# Design review: a minibinder against C-reactive protein

A phenylalanine on a strand of C-reactive protein marks this site, offering a hydrophobic surface among many polar and acidic side chains. The starting design, a 91-residue minibinder, meets the site with its third and fourth helices. All structures and binding effects described here come from computational prediction, not from laboratory measurement.

Target sequence: MEKLLCFLVLTSLSHAFGQTDMSRKAFVFPKESDTSYVSLKAPLTKPLKAFTVCLHFYTELSSTRGYSIFSYATKRQDNEILIFWSKDIGYSFTVGGSEILFEVPEVTVAPVHICTSWESASGIVEFWVDGKPRVRKSLKKGYTVGAEASIILGQEQDSFGGNFEGSQSLVGDIGNVNMWDFVLSPDEINTIYLGGPFSPNVLNWRALKYEVQGEVFTKPQLWP

Starting binder: GLSPSERNSIARAILRRIMSIERRYFSPSLSARSVRSFLRSFLRGRSAKVRRKLRALYYIARMVDSGEEISDEDLRYLEHALKVVERYRRR

Predicted starting complex, target first:
């Protein structure tokens, strides 16, 4: 009890100074909303020629409707990177406004781990669900992802930093959001999935800079 | 609250409004098949964002055809889908 209270106080103080160690914590979006979100700050100075995003989330929405998992917008492309769930289909991955799908025929209500990557040189997309890779696909070969980003959890962006729709909002938990400016190897992804050490260089859950809007809570994560 | 029959009737009404948004689209009746045909026509040349926003429309039309219960979330989606179609309609 006192360790949890001390952690909540330290988390609040770190937030005031711009960084928080979110280890073993998740953001909780308790209800459908068009005003609740978390904005993440990344130290990006150059356009990205590659990236990897890994995260955990937990929701009961997947049989009910679609929702946004990870939204990265620039002033020129509001869906510069998007990870989205589409009801009756599966996961949607977007880079530079172009989308590919990774179908999921059976919906299971359980926490999910995702790692996804893209590289400009080949256009190759990798999409890993619960430590298992999907067949590689190709998208936007030669494109570069803009660095001046609005990165948002809980909402899908229809404009830079805004224009949300509650019918696409996440209801549930999300955490362990980490991002690299390069493609992780299969061994690195497996290490992350199994709880081993890693060092993100774009978004780091253990040194997270973020701002909260609306009704969002920080709670112990519900996955191992 | 709304009964399953009332939700189905509202869903059908919204689907009809959606399909009537562009005059060049022709459909003699409301069915999942006619909604799919509308979507093919409406989505031609559209961005991935517009396609994603309307992706569930066909599946809800199938639920209406099969007599499956339409949820309140499905109705809210249909209202938003109408706004999307109104926003992006060709004149």
């Amino acid at each position: 009890m006192e360790k949890l209270l001390c952690f909540l106080v330290l988390t609040s103080l770190s937030h005031a100074f711009g960084q928080t160690d979110m280890s073993r914590k998740a953001f909780v979006f308790p209800k459908e909303s068009d005003t609740s979100y978390v904005s993440l700050k990344a130290p990006l100075t150059k356009p990205l020629k590659a990236f990897t995003v890994c995260l955990h989330f937990y929701t009961e929405l997947s049989s009910t409707r679609g929702y946004s998992i990870f939204s990265y917008a620039t002033k020129r492309q509001d869906n510069e990177i998007l990870i989205f769930w589409s009801k009756d289909i599966g996961y949607s991955f977007t880079v530079g406004g172009s989308e590919i799908l990774f179908e999921v025929p059976e919906v299971t209500v359980a926490p999910v781990h995702i790692c996804t990557s893209w590289e400009s040189a080949s256009g190759i997309v990798e999409f890993w669900v619960d430590g298992k890779p999907r067949v590689r696909k190709s998208l936007k070969k030669g494109y570069t992802v803009g660095a001046e980003a609005s990165i948002i959890l809980g909402q899908e962006q229809d404009s830079f930093g805004g224009n949300f729709e509650g019918s696409q909002s996440l209801v549930g938990d999300i955490g362990n959001v980490n991002m690299w400016d390069f493609v992780l190897s299969p061994d690195e992804i497996n290490t992350i999935y199994l709880g081993g050490p890693f060092s993100p260089n774009v978004l780091n859950w253990r040194a997270l800079k973020y701002e909260v809007q609306g009704e969002v809570f920080t709670k112990p994560q519900l996955w191992p | 609250g709304l009964s399953p029959s009332e939700r189905n009737s509202i869903a059908r009404a919204i689907l009809r409004r959606i399909m009537s948004i562009e005059r060049r689209y022709f459909s003699p009746s409301l069915s999942a098949r006619s909604v799919r045909s509308f979507l093919r026509s409406f989505l031609r040349g559209r961005s991935a964002k517009v396609r994603r926003k309307l992706r569930a429309l066909y599946y809800i039309a199938r639920m209406v055809d099969s007599g499956e219960e339409i949820s309140d979330e499905d109705l809210r989606y249909l209202e938003h889908a109408l706004k999307v179609v109104e926003r992006y309609r060709r004149r």

Each round edits the reference, the best design so far, and is judged against it.

## The charged contacts of helices 3 and 4

Round 1 makes Asp74→Leu and Arg76→Lys in helix 4, where the old residues form salt bridges with target Lys87 and Glu32, respectively. Predicted binding drops sharply. The binder has no reliable placement, perhaps because leucine cannot pair with a charge and lysine has less reach than arginine, though the two effects are not separated.

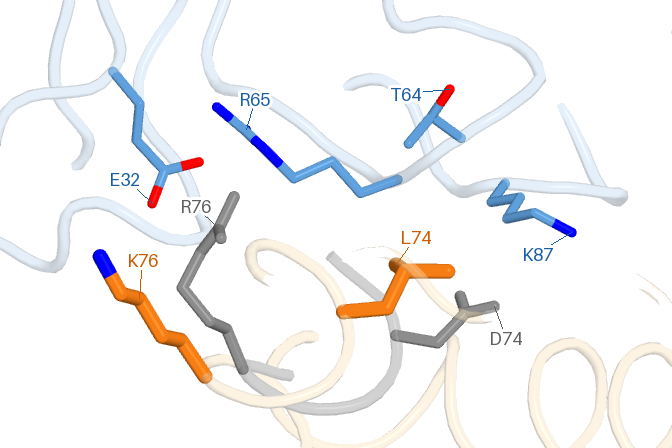
Asp74→Leu and Arg76→Lys, with old side chains in gray, new ones in orange, and target Glu32, Thr64, Arg65 and Lys87 in blue. Dashes in these pictures mark polar contacts in a single prediction; a bond that most other predictions lack is treated as absent in the text.

Round 2 makes Arg52→Ser and Tyr59→Phe in helix 3. The arginine lies against target Leu82 and Phe84 and pairs with Glu156, while the tyrosine rests on target Ile89. Together the edits have little effect on predicted binding, and neither is kept. The serine still touches target Phe84, but the new phenylalanine has no steady partner. The binder shifts: its Arg55 loses its contacts, while its Ala48 backbone and Lys49 gain hydrogen bonds to target Glu99 and Asn79. These gains may offset the losses.

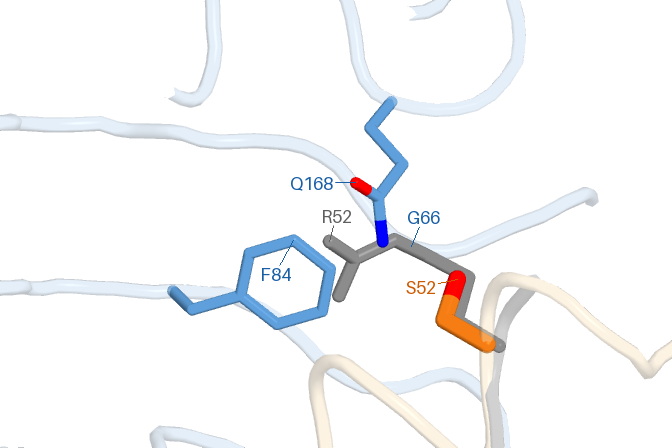
Arg52→Ser near target Gly66, Phe84 and Gln168, with the old binder laid onto the new pose.

Round 3 combines Arg52→Ile with Lys53→Met. Beside the arginine just described, the lysine pairs with target Glu156, Asp158 and Glu165 and hydrogen-bonds to Gln168. This sequence is predicted to bind far more loosely. No dependable pose emerges, plausibly because two positive charges disappear opposite a cluster of acidic loop residues.

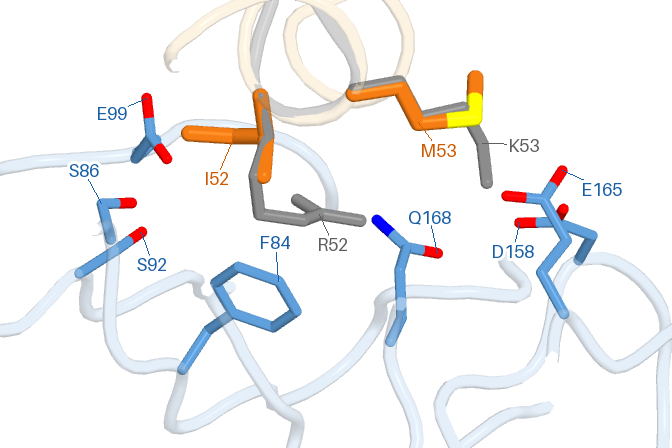
Arg52→Ile and Lys53→Met laid onto the earlier pose, near target Phe84, Glu99, Asp158 and Glu165.

Round 4 tries Lys49→Glu, at a helix 3 residue that forms a salt bridge with target Asp78. In the model, the edit appears to compromise binding severely. The binder's placement becomes uncertain, probably because an attraction has turned into repulsion between two carboxylates.

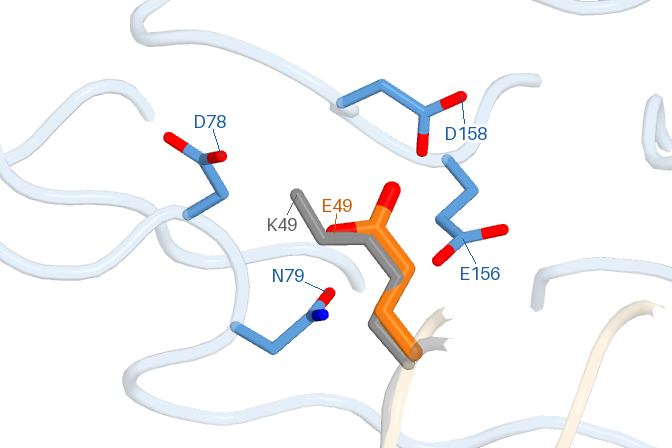
Lys49→Glu beside target Asp78, Asn79, Glu156 and Asp158.

## Helix 1 and the target's Glu165 loop

Round 5 makes Asn8→Arg at a helix 1 position with no steady target contact. The edit seems to help predicted binding, and this design becomes the reference. The arginine has no steady partner either, but the interface rearranges. Binder Arg52 gains a salt bridge to target Glu99, and binder Ala56 and Ile60 replace Glu73 against target Thr64. Binder Lys53 and Asp74 lose their bridges to target Glu156 and Lys87. Extra positive charge may suit this acidic site, but no direct contact explains the gain.

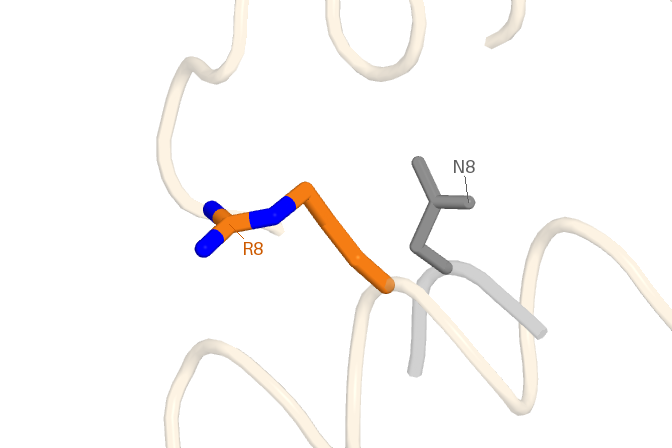
Asn8→Arg, with no target residue close enough to draw.

Round 6 pairs Arg51→Gln in helix 3 with His80→Trp in helix 4. The arginine has no lasting partner, while the histidine hydrogen-bonds to target Glu165 and lies against it and Ser167. Predicted binding rises, and both edits carry forward. Tryptophan keeps those contacts and also reaches target Gln168, whereas the glutamine stays unengaged. Binder Arg52 adds a hydrogen bond to target Thr94 and packing against Glu99. The larger ring may cover more of the loop while still donating a hydrogen bond, although neither edit is tested alone.

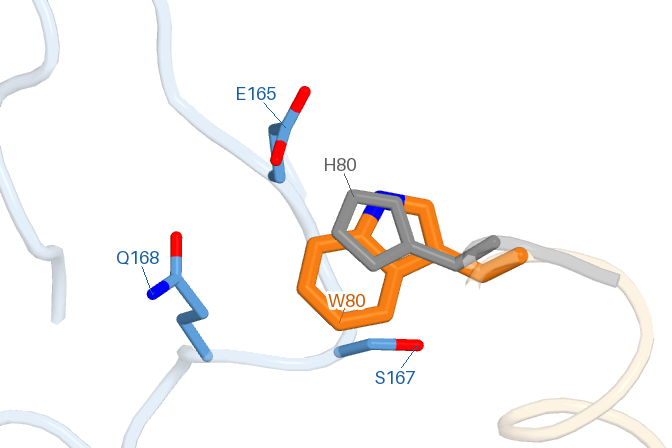
His80→Trp beside target Glu165, Ser167 and Gln168.

## The target's Thr64 loop and the acidic patches

Round 7 makes Ile60→Leu in helix 3 and Glu73→Leu in helix 4. The isoleucine touches target Thr64. The glutamate now hydrogen-bonds to target Ser63 and pairs with Arg65, while sitting near the like charge of target Glu32. The edits greatly impair modelled binding. No pose can be trusted, and the loss of the glutamate's polar contacts is one possible cause.

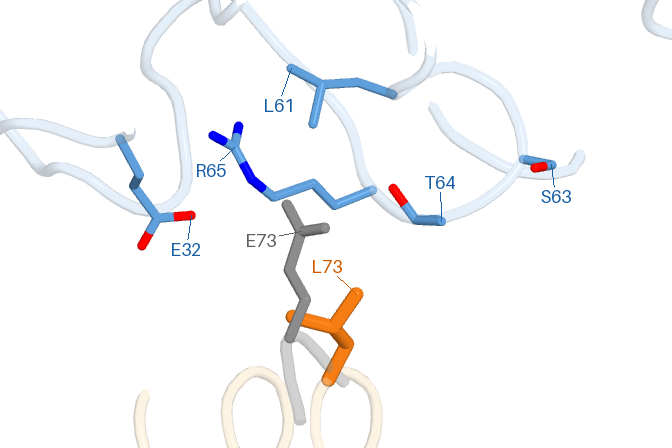
Glu73→Leu among target Glu32, Ser63, Thr64 and Arg65.

Round 8 combines Arg33→Ser, at a helix 2 position without steady contacts, with Met63→Gln, where helix 3 grazes target Thr64. The sequence is expected to bind much more loosely. The serine finds no partner, and the glutamine only brushes target Lys87. Binder Arg76 loses its bridge to target Glu32, and binder Arg52 and Tyr77 lose packing against target Glu99 and Arg65, suggesting a disturbance beyond the edited positions.

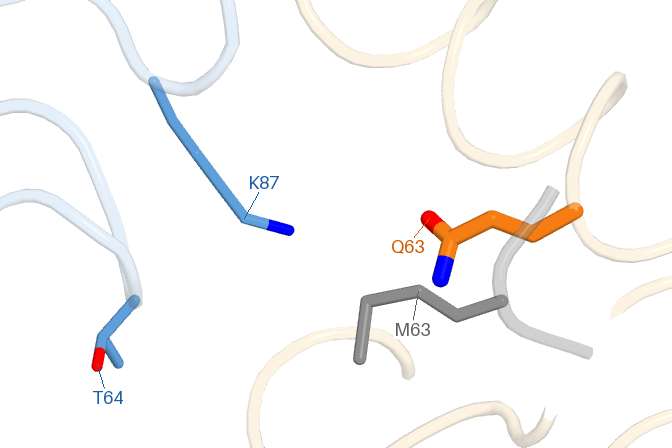
Met63→Gln near target Thr64 and Lys87.

Round 9 makes Lys53→Leu and Arg76→Gln. The lysine engages target Asp158, Glu165 and Gln168, and the arginine pairs with target Glu32. By prediction, the pair appears to weaken binding greatly. The model cannot place the binder with confidence, likely because neutral side chains cannot sustain salt bridges at either acidic patch.

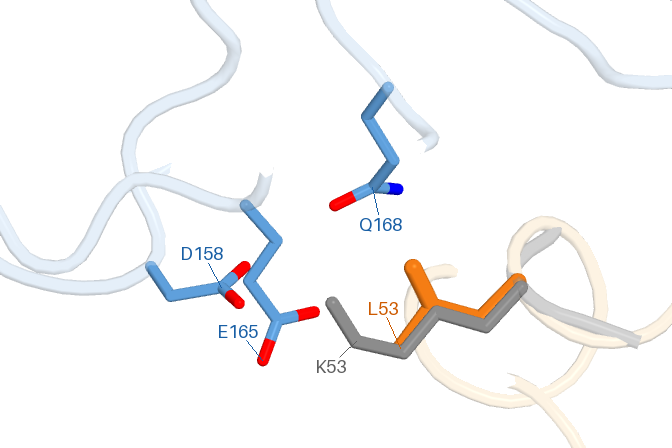
Lys53→Leu laid onto the earlier pose, beside target Asp158, Glu165 and Gln168.

Round 10 tests Met63→Gln alone, replacing the methionine that lightly touches target Thr64. The edit seems to hurt predicted binding badly, even without Arg33→Ser. Glutamine makes no steady contact. Binder Asp74 regains target Lys87, but binder Arg52 loses its hydrogen bond to target Thr94 and its packing against Glu99, and binder Tyr77 leaves target Arg65. Methionine's faint contact hardly explains so large an effect; its hydrophobic side chain may help position the helices.

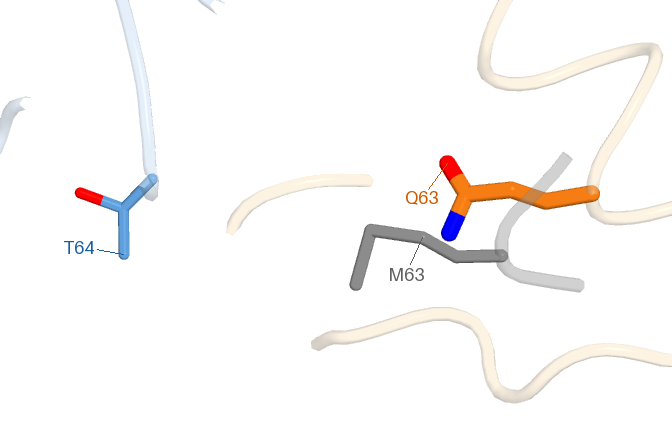
Met63→Gln beside target Thr64.

Round 11 makes Lys53→Ala and Tyr59→Asn. The lysine holds target Asp158, Glu165 and Gln168, while the tyrosine now lies against target Thr64 and Asp88. Computed binding falls steeply, leaving no credible pose. Every variant lacking binder Lys53 fares poorly, which suggests its charge matters, but each also carries a second edit.

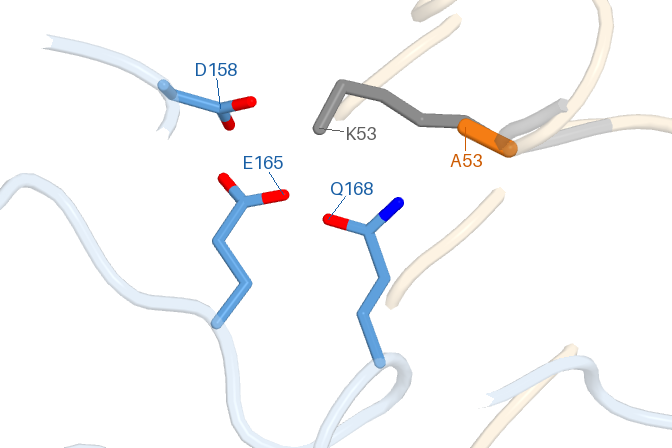
Lys53→Ala laid onto the earlier pose, near target Asp158, Glu165 and Gln168.

Round 12 isolates Glu73→Leu, replacing the partner of target Ser63 and Arg65. Introduced into this reference, it strongly impairs predicted binding. The pose is unresolved. With the surrounding binder residues as they stand, the hydrogen bond and salt bridge apparently outweigh any repulsion from target Glu32.

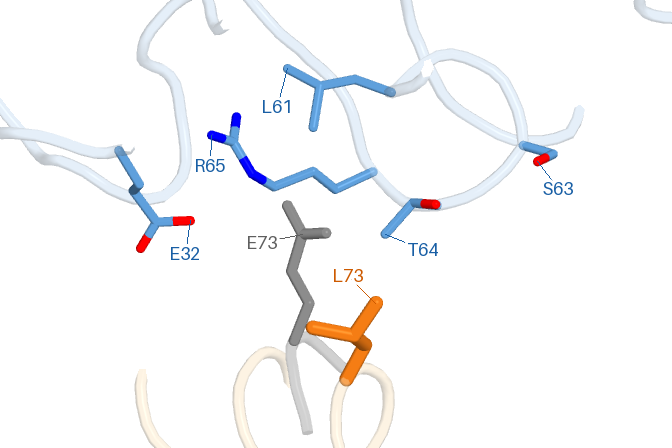
Glu73→Leu with target Glu32, Leu61, Ser63, Thr64 and Arg65.

## Around target Asp88 and Thr64

Round 13 tries Arg62→Thr, at a helix 3 residue paired with target Asp88. The sequence is predicted to bind far less tightly. No reliable complex emerges, presumably because short, neutral threonine cannot replace the salt bridge. Its branched side chain is also less suited to a helix.

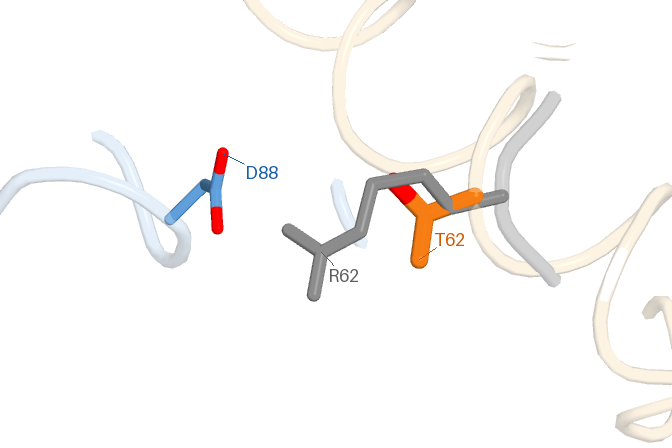
Arg62→Thr laid onto the earlier pose, beside target Asp88.

Round 14 combines Ser31→Thr, Tyr59→Ala and Glu73→Leu. The serine sits in a loop without steady target contact, the tyrosine touches target Thr64 and Asp88, and the glutamate engages target Ser63 and Arg65. In the model, the trio appears to boost binding, and all three enter the reference.

The alanine settles against target Lys87 and Asp88, the leucine meets target Thr64, and the new threonine remains unengaged. Binder Arg52 and Tyr77 lose packing against target Glu99 and Arg65. Since Glu73→Leu alone fares badly, its effect depends on its companions. Removing the bulky tyrosine may let the helices sit so that leucine reaches the methyl group of target Thr64, though a role for Ser31→Thr cannot be excluded.

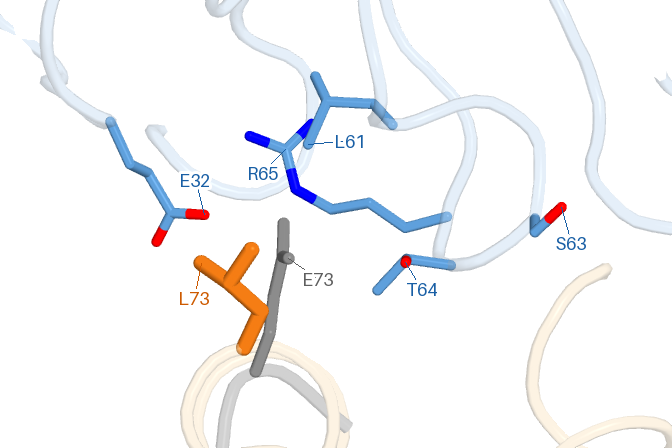
Glu73→Leu near target Glu32, Leu61, Ser63, Thr64 and Arg65.

Round 15 makes Ser9→Ala in helix 1 and Ile60→Leu in helix 3. Neither old residue steadily touches the target in this reference. The pair seems to help predicted binding and is carried forward. The new residues make no steady contacts either, so the interface does not explain the gain. Both favor helices more than the residues they replace, which may stabilize the fold.

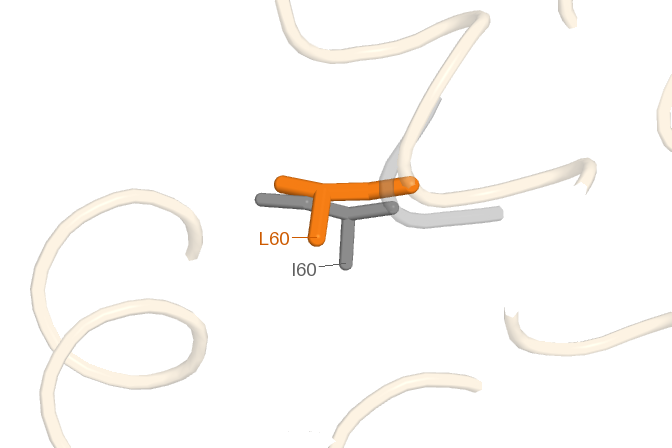
Ile60→Leu, with no target residue near enough to show.

## Target Asp78 and the Phe84 strand

Round 16 makes Lys49→Thr and Asp74→Glu. The lysine pairs with target Asp78, while the aspartate only skims target Thr64. Expected binding drops sharply, and the binder's position is uncertain. The lost salt bridge is the likelier cause, in keeping with round 4, but the second edit may contribute.

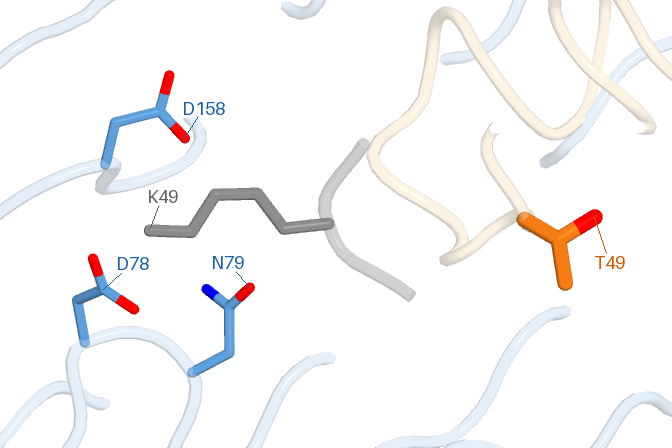
Lys49→Thr laid onto the earlier pose, near target Asp78, Asn79 and Asp158.

Round 17 tests Arg52→Gln. The arginine lies across target Leu82 and Phe84, hydrogen-bonds to Thr94, and bridges to Glu99 and Glu156. The edit greatly impairs predicted binding. Glutamine still touches target Phe84 and hydrogen-bonds to Ser92 and Glu99, but forms no salt bridges. This pose seems to depend on arginine's length and charge. Serine is tolerated in round 2, but in an earlier design, with a second edit and a shifted pose.

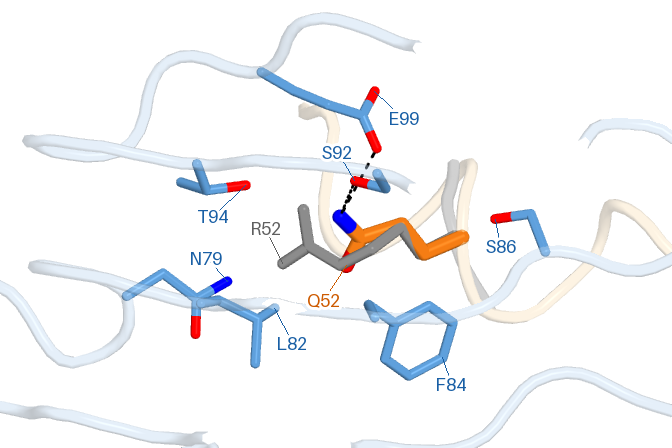
Arg52→Gln among target Leu82, Phe84, Ser92, Thr94 and Glu99.

## The whole interface

The best design comes from round 15 and is predicted to bind far better than the start, with a confidently modelled interface. It carries Asn8→Arg, Ser9→Ala, Ser31→Thr, Arg51→Gln, Tyr59→Ala, Ile60→Leu, Glu73→Leu and His80→Trp.

Final binder: GLSPSERRAIARAILRRIMSIERRYFSPSLTARSVRSFLRSFLRGRSAKVQRKLRALYALARMVDSGEEISDLDLRYLEWALKVVERYRRR

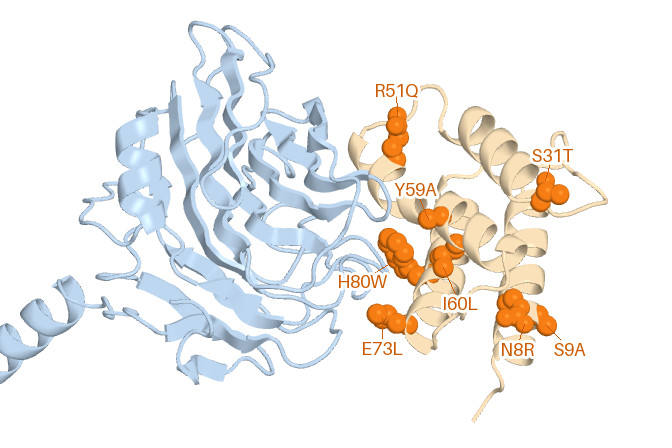
The final complex, with the target in pale blue, the binder in pale orange, and side chains that differ from the start as orange spheres.

The predictions favor long, positively charged side chains facing the target's acidic residues. On helix 3, binder Lys49 meets target Asp78, Lys53 meets target Asp158 and Glu165, and Arg62 meets target Asp88. Binder Arg52 covers target Leu82 and Phe84 while pairing with Glu99 and Glu156. Binder Arg55, Arg76 and Arg87 add bridges to target Glu99, Glu32 and Glu165, respectively, though none is tested alone.

Around those charges, the favored binder has tryptophan at position 80 against the target's Glu165 loop, and a small alanine at 59 together with a hydrophobic leucine at 73, a pairing seen only alongside Thr31. It also keeps Met63, despite that residue's minimal contact. The predictions argue against reversing or removing the positive charges on helix 3's contact face, placing glutamine at binder position 63, or introducing Leu73 without its companion edits.